# Mutating a nanobody against FRMPD2

The target is human FERM and PDZ domain-containing protein 2 (FRMPD2): RDLCVVLLNGQHLEVKCDVESTVGAVFNAVTSFANLEELTYFGLAYMKSKEFFFLDSETRLCKIAPEGWREQPQKTSMNTFTLFLRIKFFVSHYGLLQHSLTRHQFYLQLRKDILEERLYCNEEILLQLGVLALQAEFGNYPKEQVESKPYFHVEDYIPASLIERMTALRVQVEVSEMHRLSSALWGEDAELKFLRVTQQLPEYGVLVHQVFSEKRRPEEEMALGICAKGVIVYEVKNNSRIAMLRFQWRETGKISTYQKKFTITSSVTGKKHTFVTDSAKTSKYLLDLCSAQHGFNAQMG

The starting nanobody, numbered sequentially rather than by an antibody scheme: EVQLVESGGGLVQPGGSLTLSCAASGFTFSDYALAWYRQAPGKKRELVAGITSGGSTVYMDSVKGRFTISRDNAKNSVYLQMNSLRAEDTAVYYCAKEMGYDSLTGTYYFDYWGQGTLVTVSS

Predicted complex (target, then binder):
Amino acid sequence: RDLCVVLLNGQHLEVKCDVESTVGAVFNAVTSFANLEELTYFGLAYMKSKEFFFLDSETRLCKIAPEGWREQPQKTSMNTFTLFLRIKFFVSHYGLLQHSLTRHQFYLQLRKDILEERLYCNEEILLQLGVLALQAEFGNYPKEQVESKPYFHVEDYIPASLIERMTALRVQVEVSEMHRLSSALWGEDAELKFLRVTQQLPEYGVLVHQVFSEKRRPEEEMALGICAKGVIVYEVKNNSRIAMLRFQWRETGKISTYQKKFTITSSVTGKKHTFVTDSAKTSKYLLDLCSAQHGFNAQMG
Amino acid sequence: EVQLVESGGGLVQPGGSLTLSCAASGFTFSDYALAWYRQAPGKKRELVAGITSGGSTVYMDSVKGRFTISRDNAKNSVYLQMNSLRAEDTAVYYCAKEMGYDSLTGTYYFDYWGQGTLVTVSS
């Protein structure tokens, strides 16, 4: 049986496996192929509704595969089984990562998350990050460049929503001017500065998942951000999220699930905050993600 | 709607064996940890054995080597095989389902309980 694993560099790996194979077996094969040694930060995830859900290593592939993947031996089916190699645990400072290849993976995911609008920041920072990515690939501004002639595609460096607000022409001019005025920076050094900027963002390392309000209208959209530091509650309006509450782990206390409901009982106030998810499986996943992120935080000290 | 129904309790002689069963419904059984607790008269309820969704097990010291917890996800059931029973094993045994995570202790906790099944070890 075949499945596809998408790497952070955009490469698609075809992995051959038995129907009895586990997620852990695939993870080991993929990370060995990628020459990754610092494995504790990474996991395999599937995508549902533009969100990534990480899988336990013991999970059997047949339990998560698309319908018919087990019964169809031919590769001609349109029901392709795809997983993603993603970072699950984000260190507070890139200096904690021992290998340059690991830091490069963090750079690749953060850049992708910026471009795909999973990680938000203001316009000025988005432009700065675009220039840093440009410097990582091309180095200095090309001195023999014809001034008005583009040397890069704006959509490879700047998120679509910002391009739409500023127009492609204005983005190209602004990024080019910022690149021209930037000090010499290239390759890995530019990537490290990218990491330094992104690790200071409020949503750095925050895994965001859609939930719904219990109290107001049942369809009122909210989100939970789960990270090493704790849990963030967002209100979602017009594809924009606003942080409403933040819980450090010491303030969170008990987290419980019941069917589709996910409840935080504050250890400080005793107040219960209940959210509705799309399924009991999602509620359980969010609880396990809280446990995992809390455990990671304890390890970082 | 979570239901846990224990069975298999009874009177048994010291050194004997007994198998407890717990039938579960109202949730996706394979996704959750299950546990057996027991409560002797006048004592606090105590963890006897636990089993994760992945099959990893934990046992209280006094039952290690004598009791075995297992699960059958196809039957939505968890079992406790009790061998070499002693008088101190006399208690009401409860099946429990994982409810949540406590960030102050860093541990999962169980708060859905069955009605219990009585085990009496007596000559």

All structures and binding changes here are computed predictions, not experimental observations.

## Mutant 1

In the binder's CDR3, Met99 touches target Ser256 and pairs backbones with Thr257. Ser103 hydrogen-bonds to the backbone of target Trp249 and Gly253, and Leu104 rests on target Arg250, Gly253 and Ser267. Are Met99→Phe, Ser103→Ile and Leu104→Phe likely to strengthen binding?

Prediction: No, they are probably neutral, so the starting design remains the incumbent. Phe99 keeps methionine's contacts. Ile103 packs against target Trp249, Thr252, Gly253 and His294, but Phe104 only grazes the target, and Tyr108 loses its hydrogen bond to target Ser291. Gains and losses may cancel.

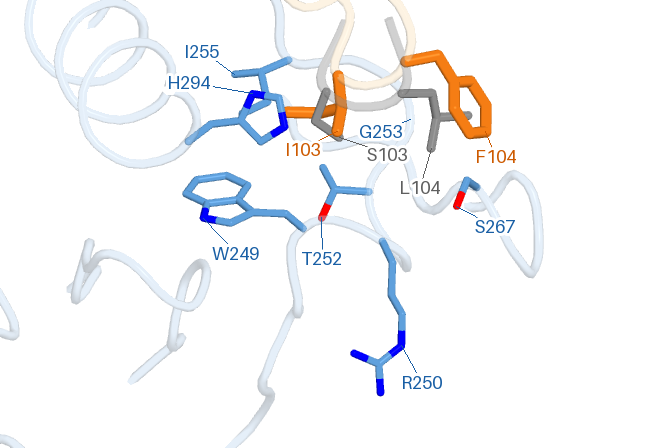
Ser103→Ile and Leu104→Phe near target Trp249, Gly253 and Ser267, with old side chains gray, new ones orange and target residues blue. These views use one predicted model apiece and draw its polar contacts as dashes; a bond that most other predictions lack is treated as absent in the text.

## Mutant 2

Binder Tyr101 pairs backbones with target Ile255, lies against helix residues Leu287, Ser291 and His294, and hydrogen-bonds to that histidine. Met99 sits by target Ser256, and Thr107 has no steady contact. Do Met99→Phe, Tyr101→Val and Thr107→Glu make a better or a worse binder?

Prediction: A worse binder, in a different pose. Phe99 takes over much of tyrosine's site, Val101 pairs with target Ile255 and Thr257, and Glu107 forms a salt bridge with target Lys284. The rearrangement apparently fails to make up for the original fit.

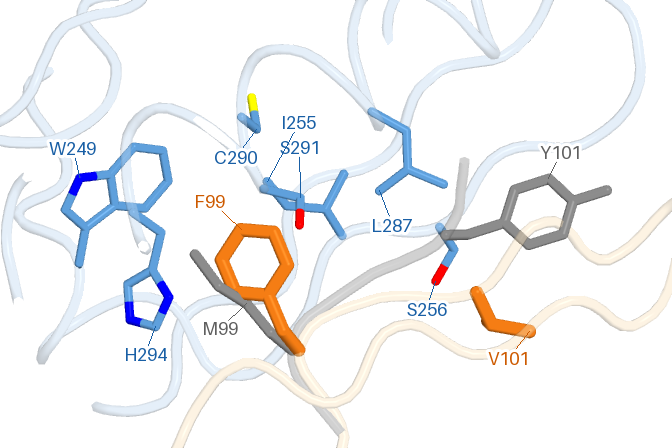
Met99→Phe and Tyr101→Val near target Ile255, Ser256 and His294, with the old binder laid onto the new pose.

## Mutant 3

Binder Ser103 touches target Trp249 and offers its hydroxyl to the target backbone. Does Ser103→Val alone make a weaker binder?

Prediction: No, a stronger one, which becomes the incumbent. Val103 keeps the backbone hydrogen bond to target Gly253 and nestles among Trp249, Thr252, Ile255 and His294. Filling this partly nonpolar pocket seems worth more than the hydroxyl's bonds, even though binder Leu104 loses contact with target Arg250 and Ser267.

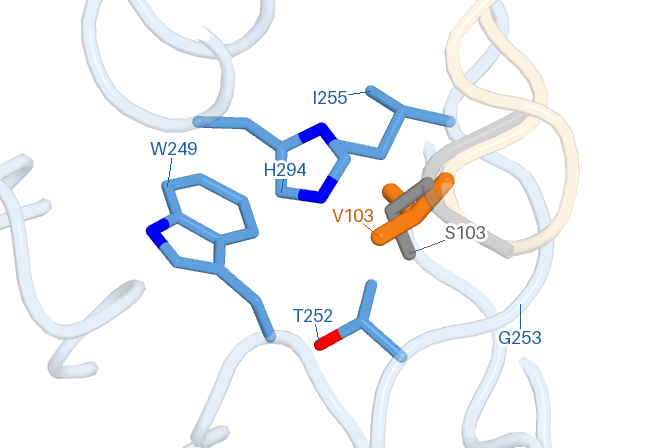
Ser103→Val among target Trp249, Thr252, Gly253, Ile255 and His294.

## Mutant 4

Tyr32 in CDR1 leans on target Lys284, and Tyr109 in CDR3 on target Lys254. Gly100 skims target Ile255, Ser256 and Leu287, while Tyr112 brushes target Tyr258. Are Tyr32→Gln, Gly100→Gln, Tyr109→Asp and Tyr112→Leu likely to strengthen binding?

Prediction: No, they probably weaken it greatly. No reliable pose emerges. Removing aromatic rings from the lysines or crowding position 100 could be responsible, but the four mutations cannot be separated.

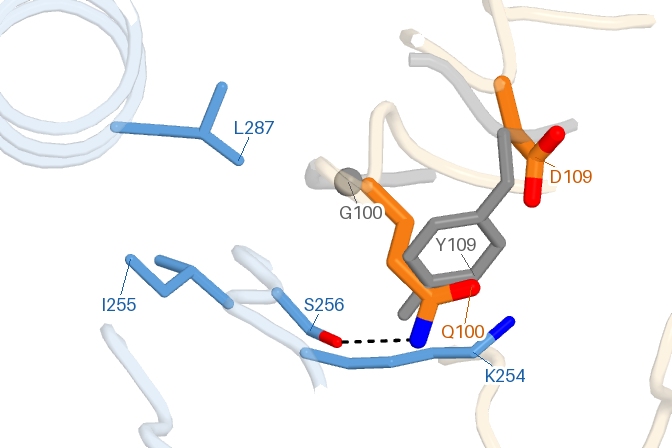
Gly100→Gln and Tyr109→Asp near target Lys254, Ile255, Ser256 and Leu287.

## Mutant 5

Binder Gly100 and Tyr101 lie between the target's Ile255 strand and Leu287 helix. Binder Tyr108 contacts that helix at Leu287 and Ser291 and hydrogen-bonds to its Asp288. Do Gly100→Ile, Tyr101→Gln and Tyr108→His improve or worsen the binder?

Prediction: They make it far worse, and its placement on the target becomes uncertain. Plausibly, isoleucine needs too much room, or the smaller polar residues cover the helix less well than two tyrosines.

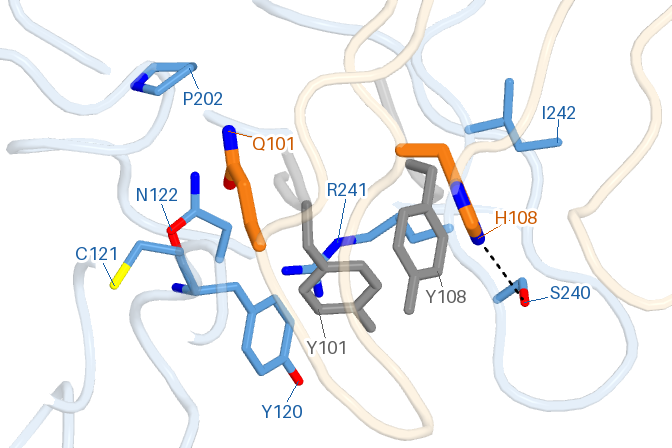
Tyr101→Gln and Tyr108→His near target Tyr120, Pro202 and Arg241, with the old binder laid onto the new pose.

## Mutant 6

Binder Val103 occupies the pocket by target Trp249, Met99 pairs backbones with target Thr257, and Thr107 has no lasting partner. Do Met99→Phe, Val103→Ile and Thr107→Tyr make a weaker binder?

Prediction: Yes, weaker. Ile103 touches target Gly253 in place of Ile255, Phe99 meets target Ser256, and Tyr107 stays unengaged. Binder Glu1 gains hydrogen bonds to target Tyr258 and Gln259, and Asp31 a salt bridge to target Lys63. Valine may fit the pocket better, but the contacts do not clearly explain the loss.

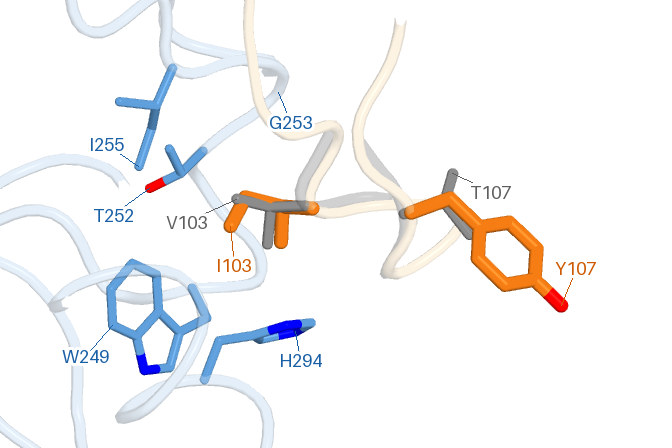
Val103→Ile and Thr107→Tyr, shown with target Trp249, Ile255 and His294.

## Mutant 7

Gly50 in CDR2 and Phe110 in CDR3 make no steady target contact. Met99 bonds to the backbone of target Thr257, and Leu104 now only grazes target Thr252 and Gly253. Are Gly50→Tyr, Met99→Val, Leu104→Ala and Phe110→Tyr likely to strengthen binding?

Prediction: Yes, slightly, and all four enter the incumbent. Val99 retains the backbone bond, Ala104 brushes target Gly253, and neither tyrosine engages the target. Valine's preference for extended backbones might help, but the nearly unchanged contacts single out no mutation.

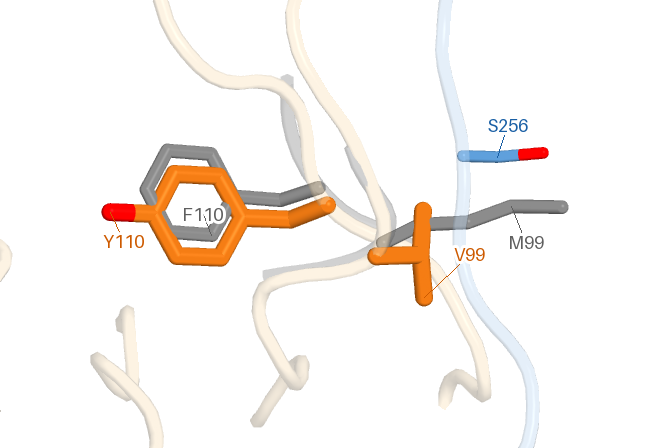
Met99→Val and Phe110→Tyr, shown with target Ser256.

## Mutant 8

Met60 lies in the binder's framework, without steady target contact. Does Met60→Ala give a better or a worse binder?

Prediction: A worse binder. Ala60 does not engage the target either, yet binder Tyr101 loses its packing against target Leu287. The effect is presumably indirect, perhaps through altered support for the binding loops.

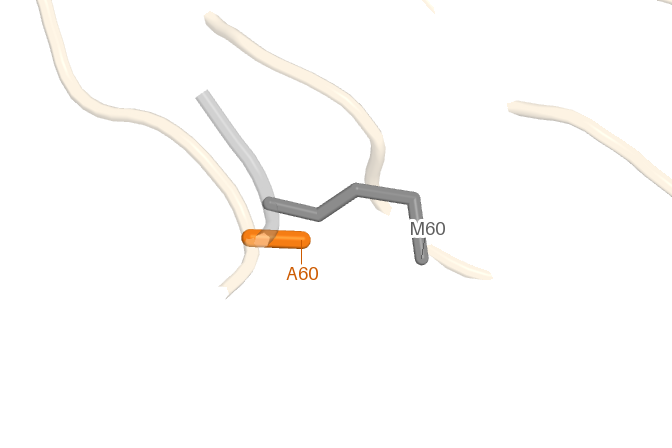
Met60→Ala, with no target residue close enough to be drawn.

## Mutant 9

Binder Tyr101 and Tyr108 both cover target Leu287 and Ser291, and between them hydrogen-bond to target His294, Asp288 and Ser291. Do Tyr101→Val and Tyr108→Asn weaken the binder?

Prediction: Yes, greatly, leaving no dependable pose. Gly100 is untouched this time, so replacing the tyrosines is enough. The short side chains probably cannot span the helix surface that the rings cover.

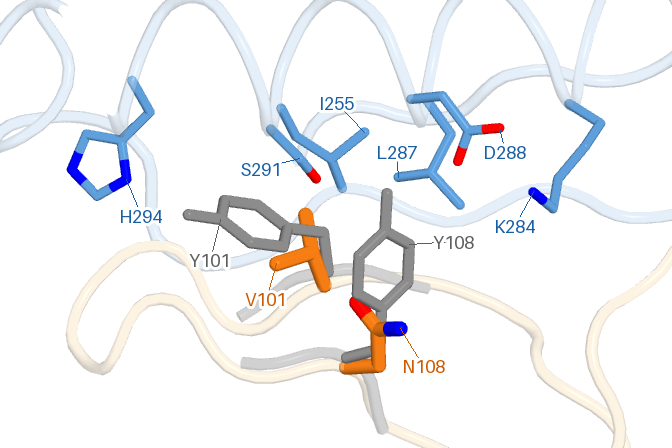
Tyr101→Val and Tyr108→Asn near target Leu287, Asp288, Ser291 and His294.

## Mutant 10

Ser30 and Ala33 in CDR1 and Ser53 in CDR2 all lack steady target contacts. Are Ser30→Asp, Ala33→Arg and Ser53→His likely to strengthen binding?

Prediction: Yes, likely, and this mutant becomes the incumbent. His53 settles against a target loop at Asp56, Glu58 and Thr59. Asp30 grazes target Lys63, while Arg33 finds no steady partner. Binder Thr52 and Ser56 now hydrogen-bond to target Glu58, and Asp31 forms a salt bridge with target Lys63. This second, polar patch probably explains the gain, though no mutation is tested alone.

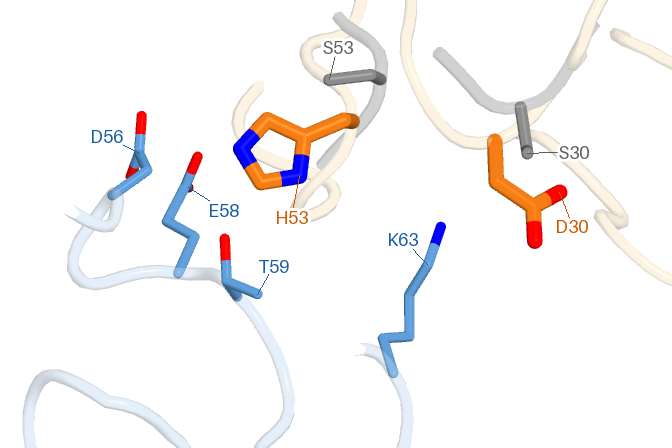
Ser53→His and Ser30→Asp near target Asp56, Glu58, Thr59 and Lys63.

## Mutant 11

Binder His53 rests on target Asp56, Glu58 and Thr59, and Gly100 lies close to target Ile255, Ser256 and Leu287. Do His53→Arg and Gly100→Ile make a better or a worse binder?

Prediction: A much worse binder, with no trustworthy pose. Arginine's charge should suit the acidic loop, so suspicion falls on position 100, where a bulky side chain may obstruct backbone pairing. Every mutant replacing Gly100 fares very badly, although each carries other mutations too.

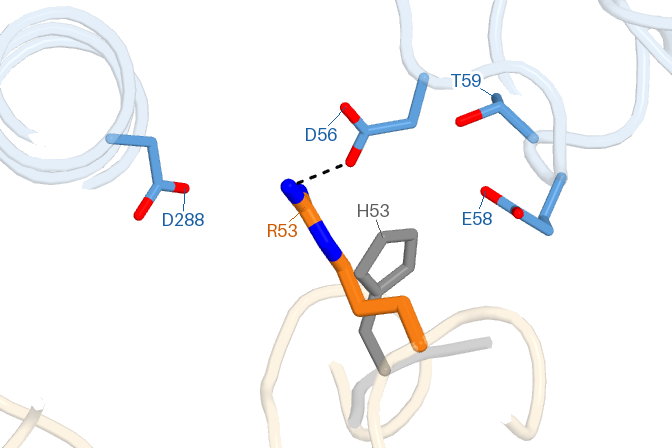
His53→Arg, shown with target Asp56, Glu58, Thr59 and Asp288.

## Mutant 12

Binder Asp30 lightly touches target Lys63, His53 contacts the target's acidic loop, and Met60 has no target partner. Do Asp30→Ser, His53→Ser and Met60→Ala make a weaker binder?

Prediction: Yes, slightly weaker. Ser30 still grazes target Lys63, but Ser53 loses the loop, and binder Arg33 comes near the like-charged target Lys284. Either change could hurt, but Met60→Ala is unfavorable alone, so the loss cannot be assigned to position 53.

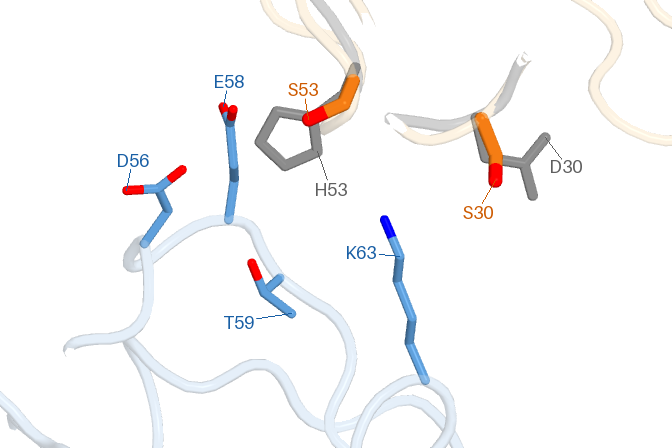
His53→Ser and Asp30→Ser near target Asp56, Glu58, Thr59 and Lys63.

## Mutant 13

Binder Tyr101 spans target Leu287, Ser291 and His294, hydrogen-bonding to the last. Is Tyr101→Leu likely to strengthen binding?

Prediction: No, it probably weakens it slightly. Leu101 keeps the backbone bond to target Ile255 but, on the helix, touches only Ser291. Binder Asp102 lets go of target Lys254, while Val103 gains a hydrogen bond from its backbone to target His294 and Tyr112 packs against target Tyr258. These gains may partly offset the missing ring and hydroxyl.

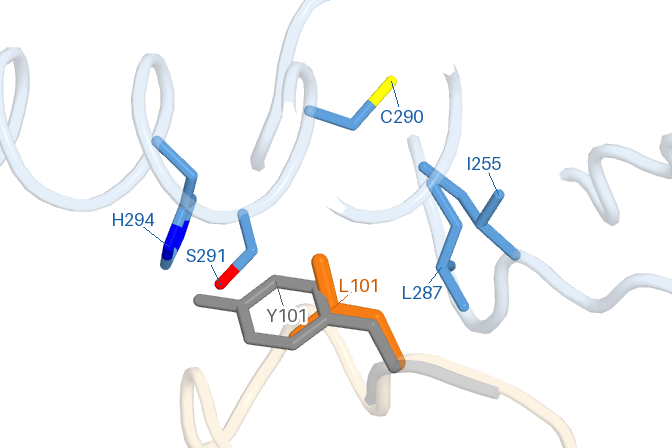
Tyr101→Leu near target Ile255, Leu287, Ser291 and His294.

## Mutant 14

Thr107 in the binder's CDR3 has no steady target contact. Does Thr107→Lys give a better or a worse binder?

Prediction: Neither; it stays comparable, and the incumbent keeps threonine. Lys107 also finds no partner, which suggests that this position faces solvent.

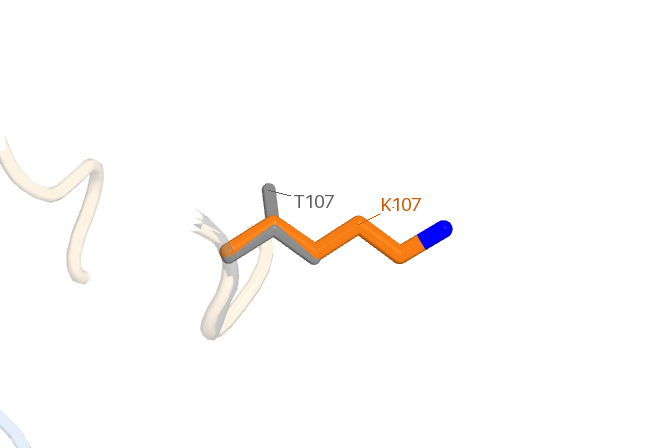
Thr107→Lys, with no target residue close enough to be drawn.

## What FRMPD2 wants from a binder

The best design is mutant 10, predicted to bind far better than the start. It carries Ser30→Asp, Ala33→Arg, Gly50→Tyr, Ser53→His, Met99→Val, Ser103→Val, Leu104→Ala and Phe110→Tyr.

Its sequence is: EVQLVESGGGLVQPGGSLTLSCAASGFTFDDYRLAWYRQAPGKKRELVAYITHGGSTVYMDSVKGRFTISRDNAKNSVYLQMNSLRAEDTAVYYCAKEVGYDVATGTYYYDYWGQGTLVTVSS

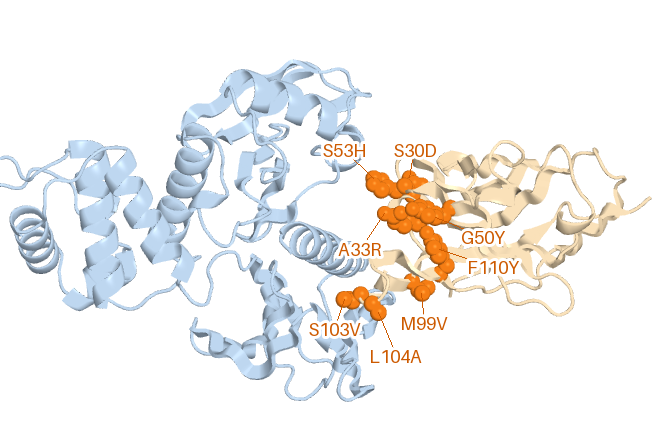
The final complex, with the target pale blue, the binder pale orange and side chains that differ from the start as orange spheres.

The predictions favor a CDR3 whose backbone, at positions 99, 101 and 103, pairs with the target strand from Gly253 to Thr257. They prefer a compact, nonpolar valine at 103 beside target Trp249, and tyrosines at 101 and 108 to cover and hydrogen-bond to the neighboring helix. The favored design also keeps Tyr32 and Glu98 against target Lys284, and Asp102 and Tyr109 against target Lys254.

They also favor a polar second patch, with binder Thr52, His53 and Ser56 around target Glu58, and Asp31 opposite target Lys63. Binder position 104 appears to tolerate alanine, and 107 lysine. The predictions argue against replacing both helix-facing tyrosines, against trimming framework Met60 to alanine and, less directly, against adding bulk at Gly100.